# Designing an antibody against a Nostocales DUF2283 protein

The target, a DUF2283 domain-containing protein from Nostocales (possibly one domain of it): MQGKLRFEYDSSDDILYINKRPPYPEQEPAEIDYGVLARLNPTTGEIENLEILFFSKRLSQHPLVELPLIADFHFSATA

The starting antibody Fv: VH: QVQLQQSGAELVRPGTSVKMSCKAAGYTLTKDYLGWIKQRPGHGLEWIGDIDIKWGFTNYNEKFKVKATLTADTSSVTAYMQLSSLTSEDSAIYYCTRARGFKAEYWGQGTLVTVSA VL: DIVMTQSPSSLAMSVGQKVTLSCKSSQSFEFPDFGESMLAWYQQKPGQSPKMLVYFAETRFSGVPDRFIGSGSGTDFTLTISSVQAEDLADYFCQQRRFWRLTFGAGTKLELK

Structure prediction before any mutation:
Amino acid sequence: MQGKLRFEYDSSDDILYINKRPPYPEQEPAEIDYGVLARLNPTTGEIENLEILFFSKRLSQHPLVELPLIADFHFSATA
Amino acid sequence: QVQLQQSGAELVRPGTSVKMSCKAAGYTLTKDYLGWIKQRPGHGLEWIGDIDIKWGFTNYNEKFKVKATLTADTSSVTAYMQLSSLTSEDSAIYYCTRARGFKAEYWGQGTLVTVSA
Amino acid sequence: DIVMTQSPSSLAMSVGQKVTLSCKSSQSFEFPDFGESMLAWYQQKPGQSPKMLVYFAETRFSGVPDRFIGSGSGTDFTLTISSVQAEDLADYFCQQRRFWRLTFGAGTKLELK
Repeated sequence: MQGKLRFEYDSSDDILYINKRPPYPEQEPAEIDYGVLARLNPTTGEIENLEILFFSKRLSQHPLVELPLIADFHFSATA
Repeated sequence: QVQLQQSGAELVRPGTSVKMSCKAAGYTLTKDYLGWIKQRPGHGLEWIGDIDIKWGFTNYNEKFKVKATLTADTSSVTAYMQLSSLTSEDSAIYYCTRARGFKAEYWGQGTLVTVSA
Repeated sequence: DIVMTQSPSSLAMSVGQKVTLSCKSSQSFEFPDFGESMLAWYQQKPGQSPKMLVYFAETRFSGVPDRFIGSGSGTDFTLTISSVQAEDLADYFCQQRRFWRLTFGAGTKLELK
């Protein structure tokens, strides 16, 4: 299903998960910034999943989180 | 609480393969990884790799990418590790862990593998 | 590759003494803005699996006695046992994660004199 961008926060471990699609075996792991873990499309290199560690601690000093990436936002198709 | 139950000890010959299991209870399919760690006397703890039991995503230490194959069965919440082309260097205790983020909070009891001619 | 160096490799102590174990990383794991570190400490008693003591460098895991005190930042971390007990005789490992890899130190063995 062409899906929604999913955000899920784990407050016990302070991890924000951002998923464009479910993870799959062929993805390539990368750390794109300190504590920002990505799973990449193995063909295109596109970021499909993120785990952001220390998420709330990043906000404790500033109400701002910056990631070293650029994205194009599109409305999802509805059926 | 997470509980990890590993399969029993293995006594095997060089050049063969062995497959061990780790059954998880309390494991969160969407967040948790099942990791594998090797321990030999005098060599400390070596991380082998992780698997996402639900989706099959694997992340290997390059040192072990040829030696170890990680698989999982989602319905039984069980991870497997197969070690191939066994040598005496593979004699070790192998732990499974429940990992989330950067830490391994819960450990199985270990599976002793002894490779002997 | 990231190297975690623990010192000393072994240490003999009397019950009640203060013990400080060192863990040094070849790379910094401190977030520049708030100093949080992806570092954990584990205790392994003979014949047992490792058990986590401390995570985030300084936070004790549930059920861990107050005498276990983690500290440090950047590349230099310590685990202090403020008053060693007989049941603290074990191997102690530090661990961190970068680039999707978990790295353990070689361990410090704590023995009774």

Binder residues are labelled HC (heavy chain) or LC (light chain) and numbered sequentially along each chain. Unlabelled residues are the target's.

The site ran from an acidic patch at D10 and D13, past the P22–P25 loop and the strands carrying E31, L37, R39 and E51, to Y34, F54 and a helix bearing K57, R58 and Q61. Each step mutated the parent, the best design up to that point. All structures and binding changes were computed, and none were measured.

## The heavy-chain loops and their neighbours

Step 1 made three HC mutations: W to Y at position 55, F to A at 57 and G to R at 101. Predicted affinity was higher, and this became the parent. HC Y55 still lay against P22 and P23, while HC A57 traded Q27, P29 and R39 for P23. Where glycine had only grazed the target, HC R101 stretched along I15, L37 and L53 and formed a salt bridge with E51. Arginine's long stem and charged tip suit such a spot, though no mutation was tested alone.

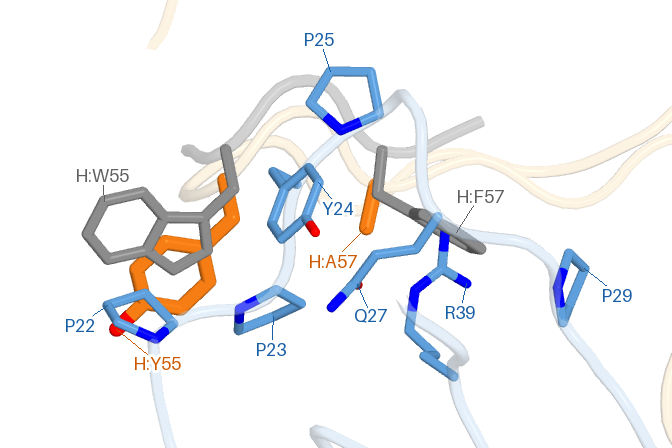
HC F to A at 57 and W to Y at 55 near target P22, P23, P29 and R39, with old side chains gray, new ones orange and target residues blue. Throughout, dashed lines are the polar contacts of just the one model drawn; the text goes by what most predictions agree on, which may be fewer bonds.

Step 2 combined HC R to Q at position 101 with LC F to L at 56 and R to E at 98. It was predicted to weaken binding. HC Q101 turned to D13, abandoning E51 and the hydrophobic patch. LC L56 lost F54, and LC E98 lost Y34 and the salt bridge to E31, whose charge it now shared.

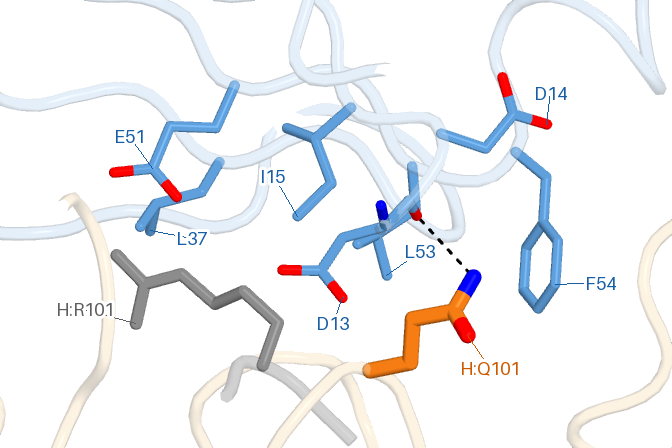
HC R to Q at 101, with target D13, I15, L37, E51 and L53.

## The P22–E31 stretch and the F54 surface

In step 3, LC W to L at position 100 was predicted to bind more tightly and was carried forward. Leucine touched the same P29, A30, E31 and L37, while HC N59 reached P29 and LC F31 gained a backbone hydrogen bond to Y34. The smaller side chain may have let its neighbours settle closer.

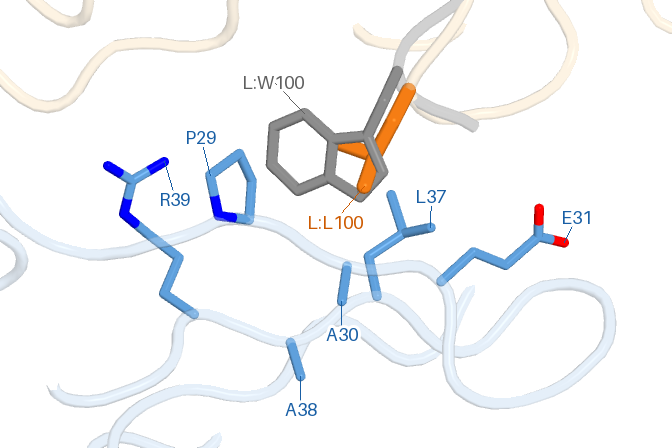
LC W to L at 100, with target P29, A30, E31 and L37.

Step 4 changed LC F to Y at position 34, E to D at 36 and F to Y at 56, and predicted affinity was lower. LC Y34 kept F54 and met target Y34 but left the helix. The shorter LC D36 lost the K57 salt bridge, and LC Y56 left F54. Conservative swaps had together loosened much of this surface.

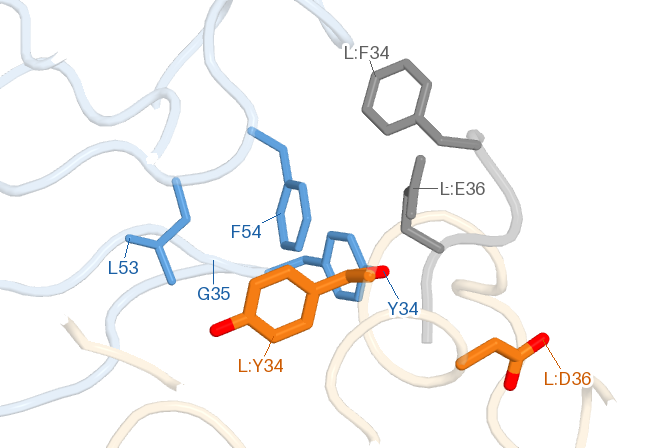
LC F to Y at 34 and E to D at 36 near target Y34 and F54, with the old binder overlaid on the new pose.

For step 5, HC A to E at position 57 with LC F to L at 56 gave much lower predicted affinity. HC E57 gained a salt bridge to R39, and LC L56 still touched F54. Elsewhere, HC K65 lost its salt bridge to E28 and LC F31 lost R58, but the contacts do not clearly explain so large a drop.

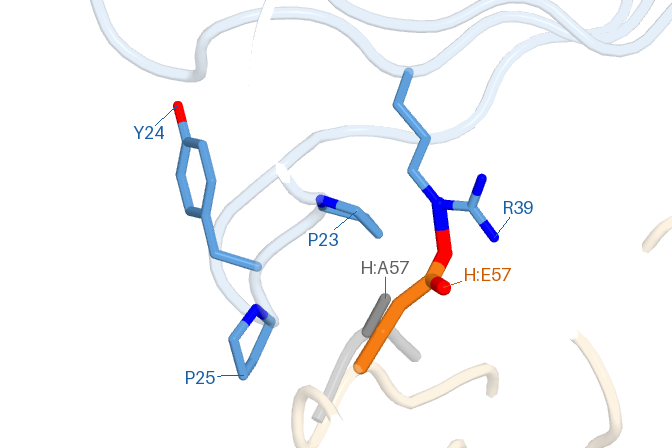
HC A to E at 57, with target P23 and R39.

Step 6, HC Y to L at position 55, was predicted to weaken binding greatly. Leucine held P23 but lost P22, and neighbouring HC A57 and HC N59 lost contacts too. Aromatic rings stack well against prolines, which probably explains why tyrosine and tryptophan both spanned the pair.

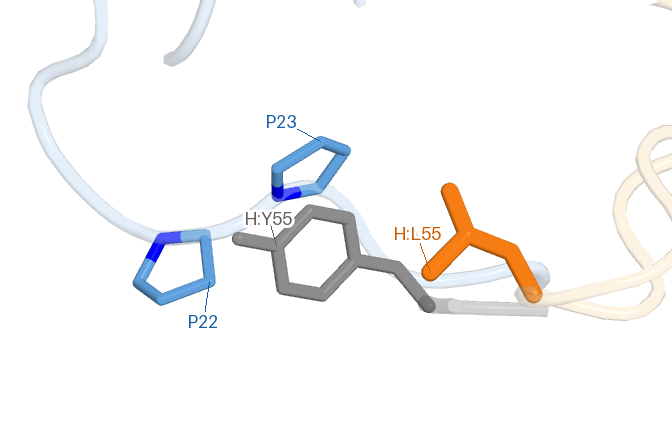
HC Y to L at 55, with target P22 and P23.

With LC F to R at position 34, step 7 was predicted to bind more weakly. Phenylalanine had nestled among F54, K57, R58 and Q61, whereas arginine reached only Q61. Its positive charge was probably unwelcome beside K57 and R58.

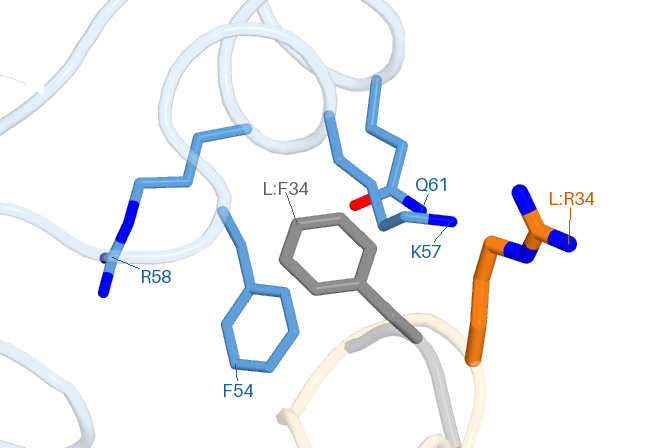
LC F to R at 34, with target F54, K57, R58 and Q61.

Step 8 joined HC Y to W at position 55 with LC R to Y at 98 and L to Y at 100. Predicted affinity was essentially unchanged, so the parent stayed. HC W55 covered both prolines. LC Y98 exchanged the E31 salt bridge for contact with Y34, while LC R97 picked up E31. LC Y100 retreated to E31 alone, adding a backbone hydrogen bond. Gains and losses may have cancelled.

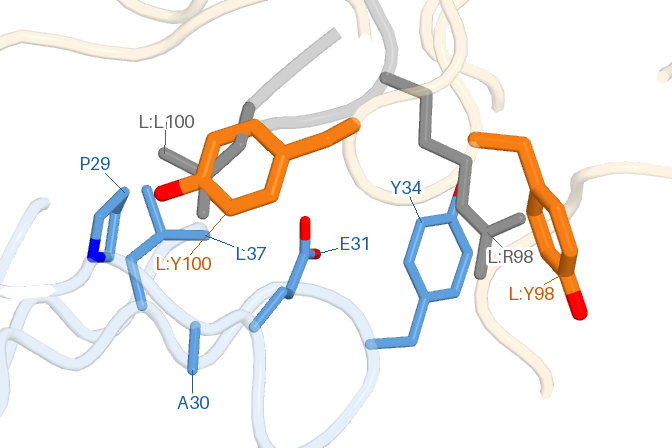
LC L to Y at 100 and R to Y at 98, with target P29, E31, Y34 and L37.

Step 9 paired LC F to I at position 29 with LC L to R at 100, and predicted affinity was far lower. LC I29 preserved the backbone hydrogen bond to Y34. LC R100 found a salt bridge with E28 but left E31 and L37, and HC F102 lost D13 and I15. The new charge pair may have been poor compensation for that packing.

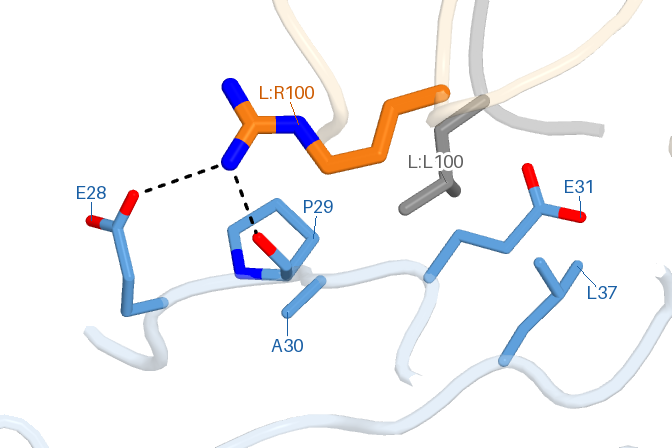
LC L to R at 100, with target E28, P29, A30, E31 and L37.

## The light chain around Q61, E31 and Y34

In step 10, LC D to L at position 33 left predicted affinity about the same and was not kept. The backbone hydrogen bond to Q61 gave way to a faint touch, suggesting that it had contributed little.

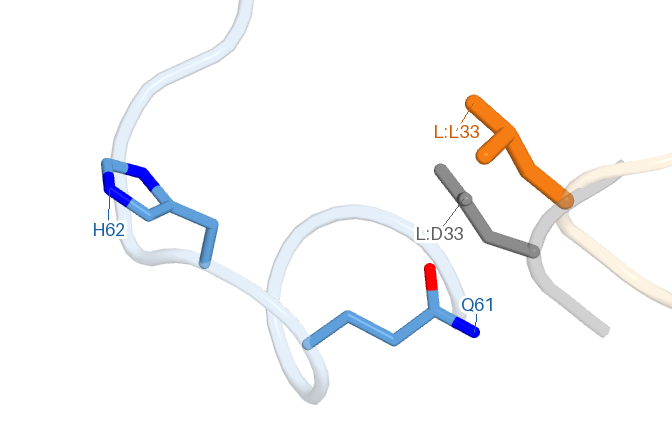
LC D to L at 33, with target Q61 and H62.

Step 11 made LC D to H at position 33 and LC R to S at 98. The pair was predicted to strengthen binding and became the parent. LC H33 rested against Q61, and LC S98 replaced the E31 salt bridge with a hydrogen bond. Farther away, HC N59 bonded to R39, and HC K103 engaged D13 and the S12 backbone. Either mutation could have been responsible.

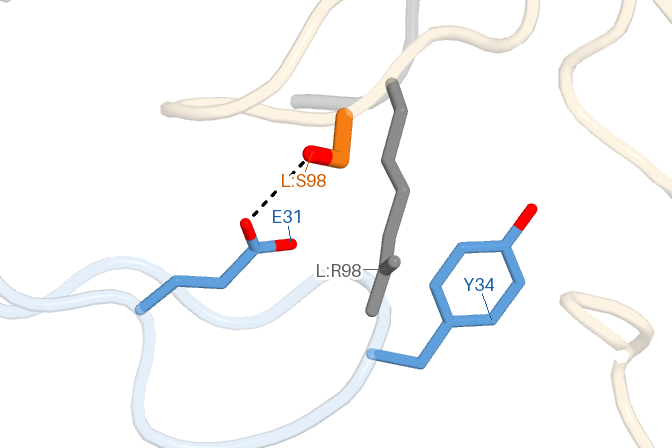
LC R to S at 98, with target E31 and Y34.

Step 12, LC F to I at position 34 with LC F to L at 99, was predicted to bind far more weakly. LC I34 kept F54 and K57 but lost R58 and Q61. LC F99 had lain across E31, G35, V36, L37, E51 and L53, and leucine gave up E51 and the backbone hydrogen bond to E31.

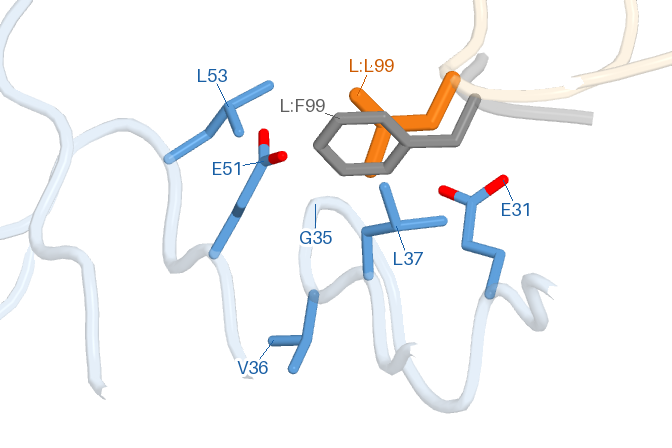
LC F to L at 99, with target E31, G35, V36, L37, E51 and L53.

Step 13 made LC F to L at position 99 alone, and predicted affinity was lower. This time leucine touched only E31, apparently a poor filler for the ring's space. The milder loss suggests that LC I34 had added its own cost in step 12.

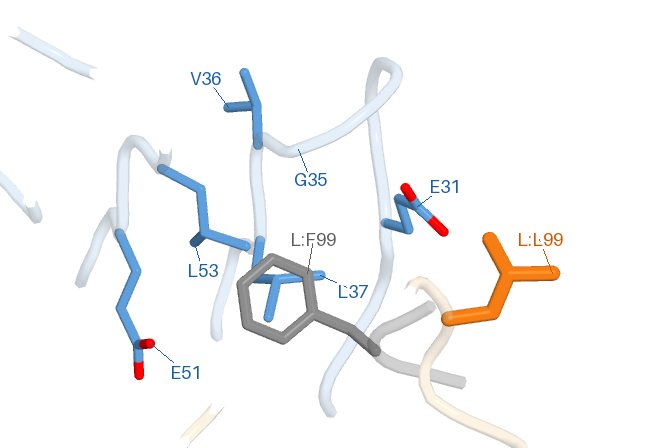
LC F to L at 99 as a single mutation, with target E31, G35, L37 and L53.

In step 14, LC F to W at position 31 was predicted to weaken binding sharply. Tryptophan retained Y34, F54 and R58 but lost G35, while LC F29 left Y34 and HC K103 left S12 and D13. The larger ring may have disturbed the fit of the whole interface.

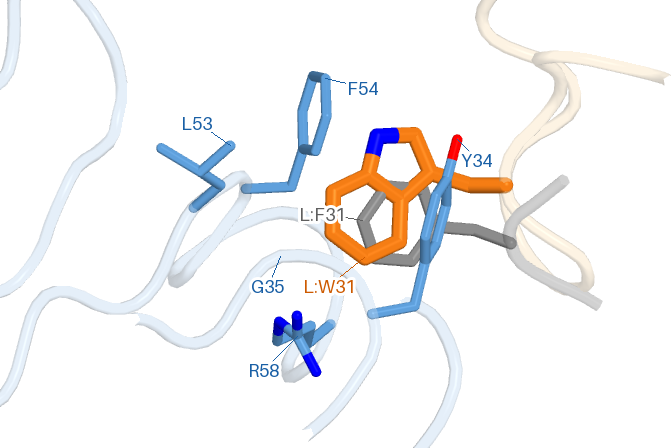
LC F to W at 31, with target Y34, G35, F54 and R58.

Step 15 changed LC S to R at position 98 and LC F to Y at 99, giving lower predicted affinity. LC R98 restored the E31 salt bridge, but LC Y99 merely brushed E31 and lost the rest of its site. That largely hydrophobic space may have had no room for a hydroxyl.

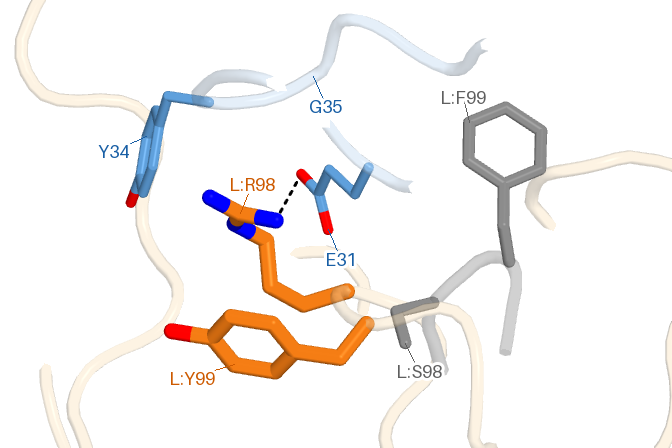
LC F to Y at 99 and S to R at 98 near target E31, Y34 and G35, with the old binder overlaid on the new pose.

## Both chains, from D13 to the helix

Predicted affinity after step 16, HC G to I at position 56 with LC F to L at 31, was much lower. HC I56 made fuller contact with P25, but LC L31 lost G35 and R58, and HC K103 again let go. Together with step 14, this hints that LC position 31 favors phenylalanine's size, though replacing the flexible glycine could also have hurt.

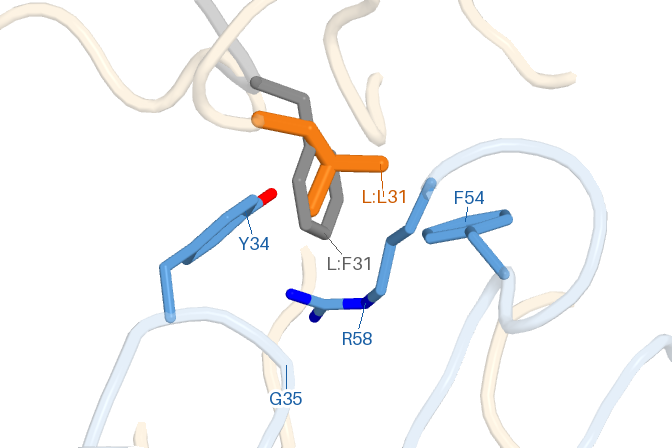
LC F to L at 31, with target Y34, G35, F54 and R58.

Step 17 combined LC F to Y at position 29, H to D at 33 and F to I at 34, and was predicted to bind more weakly. LC Y29 stayed on Y34, but LC D33 scarcely reached Q61 and LC I34 again lost R58 and Q61. The reduced grip on the helix was a plausible cause.

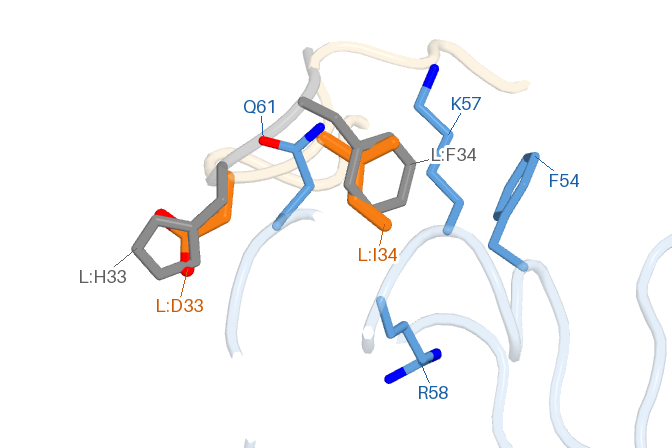
LC F to I at 34 and H to D at 33, with target F54, K57, R58 and Q61.

Step 18 made HC K to E at position 103, plus LC H to T at 33 and L to R at 100. Predicted affinity was far lower. HC E103 lost S12 and D13, as expected of an acid facing an acid. The binder shifted on the target, with LC T33 moving to target D33, E66 and P68, and LC R100 losing A30 and L37.

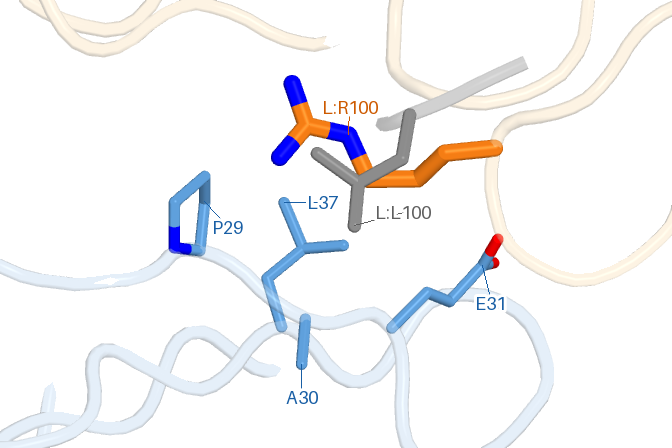
LC L to R at 100, with target P29, A30, E31 and L37.

## The whole interface

The best design came from step 11, with a confidently modelled interface and much higher predicted affinity than the start. It carried Y55, A57 and R101 in the HC, and H33, S98 and L100 in the LC.

Its sequence: VH: QVQLQQSGAELVRPGTSVKMSCKAAGYTLTKDYLGWIKQRPGHGLEWIGDIDIKYGATNYNEKFKVKATLTADTSSVTAYMQLSSLTSEDSAIYYCTRARRFKAEYWGQGTLVTVSA VL: DIVMTQSPSSLAMSVGQKVTLSCKSSQSFEFPHFGESMLAWYQQKPGQSPKMLVYFAETRFSGVPDRFIGSGSGTDFTLTISSVQAEDLADYFCQQRSFLRLTFGAGTKLELK

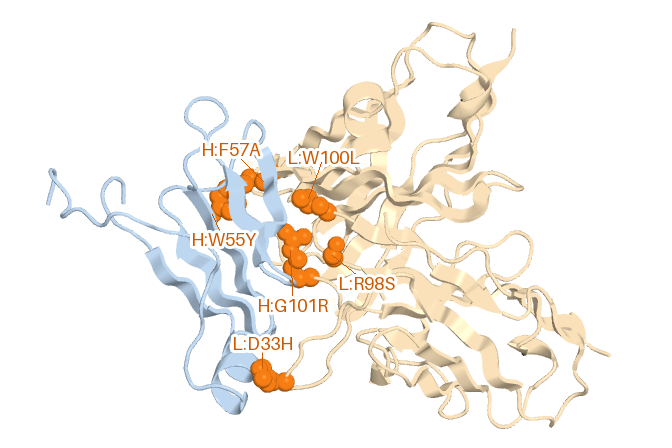
The final complex, with the target pale blue, the binder pale orange and side chains that differ from the start as orange spheres.

## What this target wants

The predictions favor phenylalanines at LC 31, 34 and 99, covering the Y34–F54 surface, the helix and the patch around L37. Single mutations support each of these. They also favor an aromatic ring at HC 55 against P22 and P23, and leucine over tryptophan at LC 100.

On evidence from combined mutations, they favor positive side chains at HC 101 and 103, facing E51 and D13. The same kind of evidence supports a small HC 57, a small polar LC 98, glutamate at LC 36 and phenylalanine at LC 56. LC 33 appeared more tolerant.

The predictions argue against resizing the key phenylalanines, placing a charge beside its like, or putting arginine at LC 100. A new salt bridge was no guarantee of higher predicted affinity, especially when existing packing was lost along the way.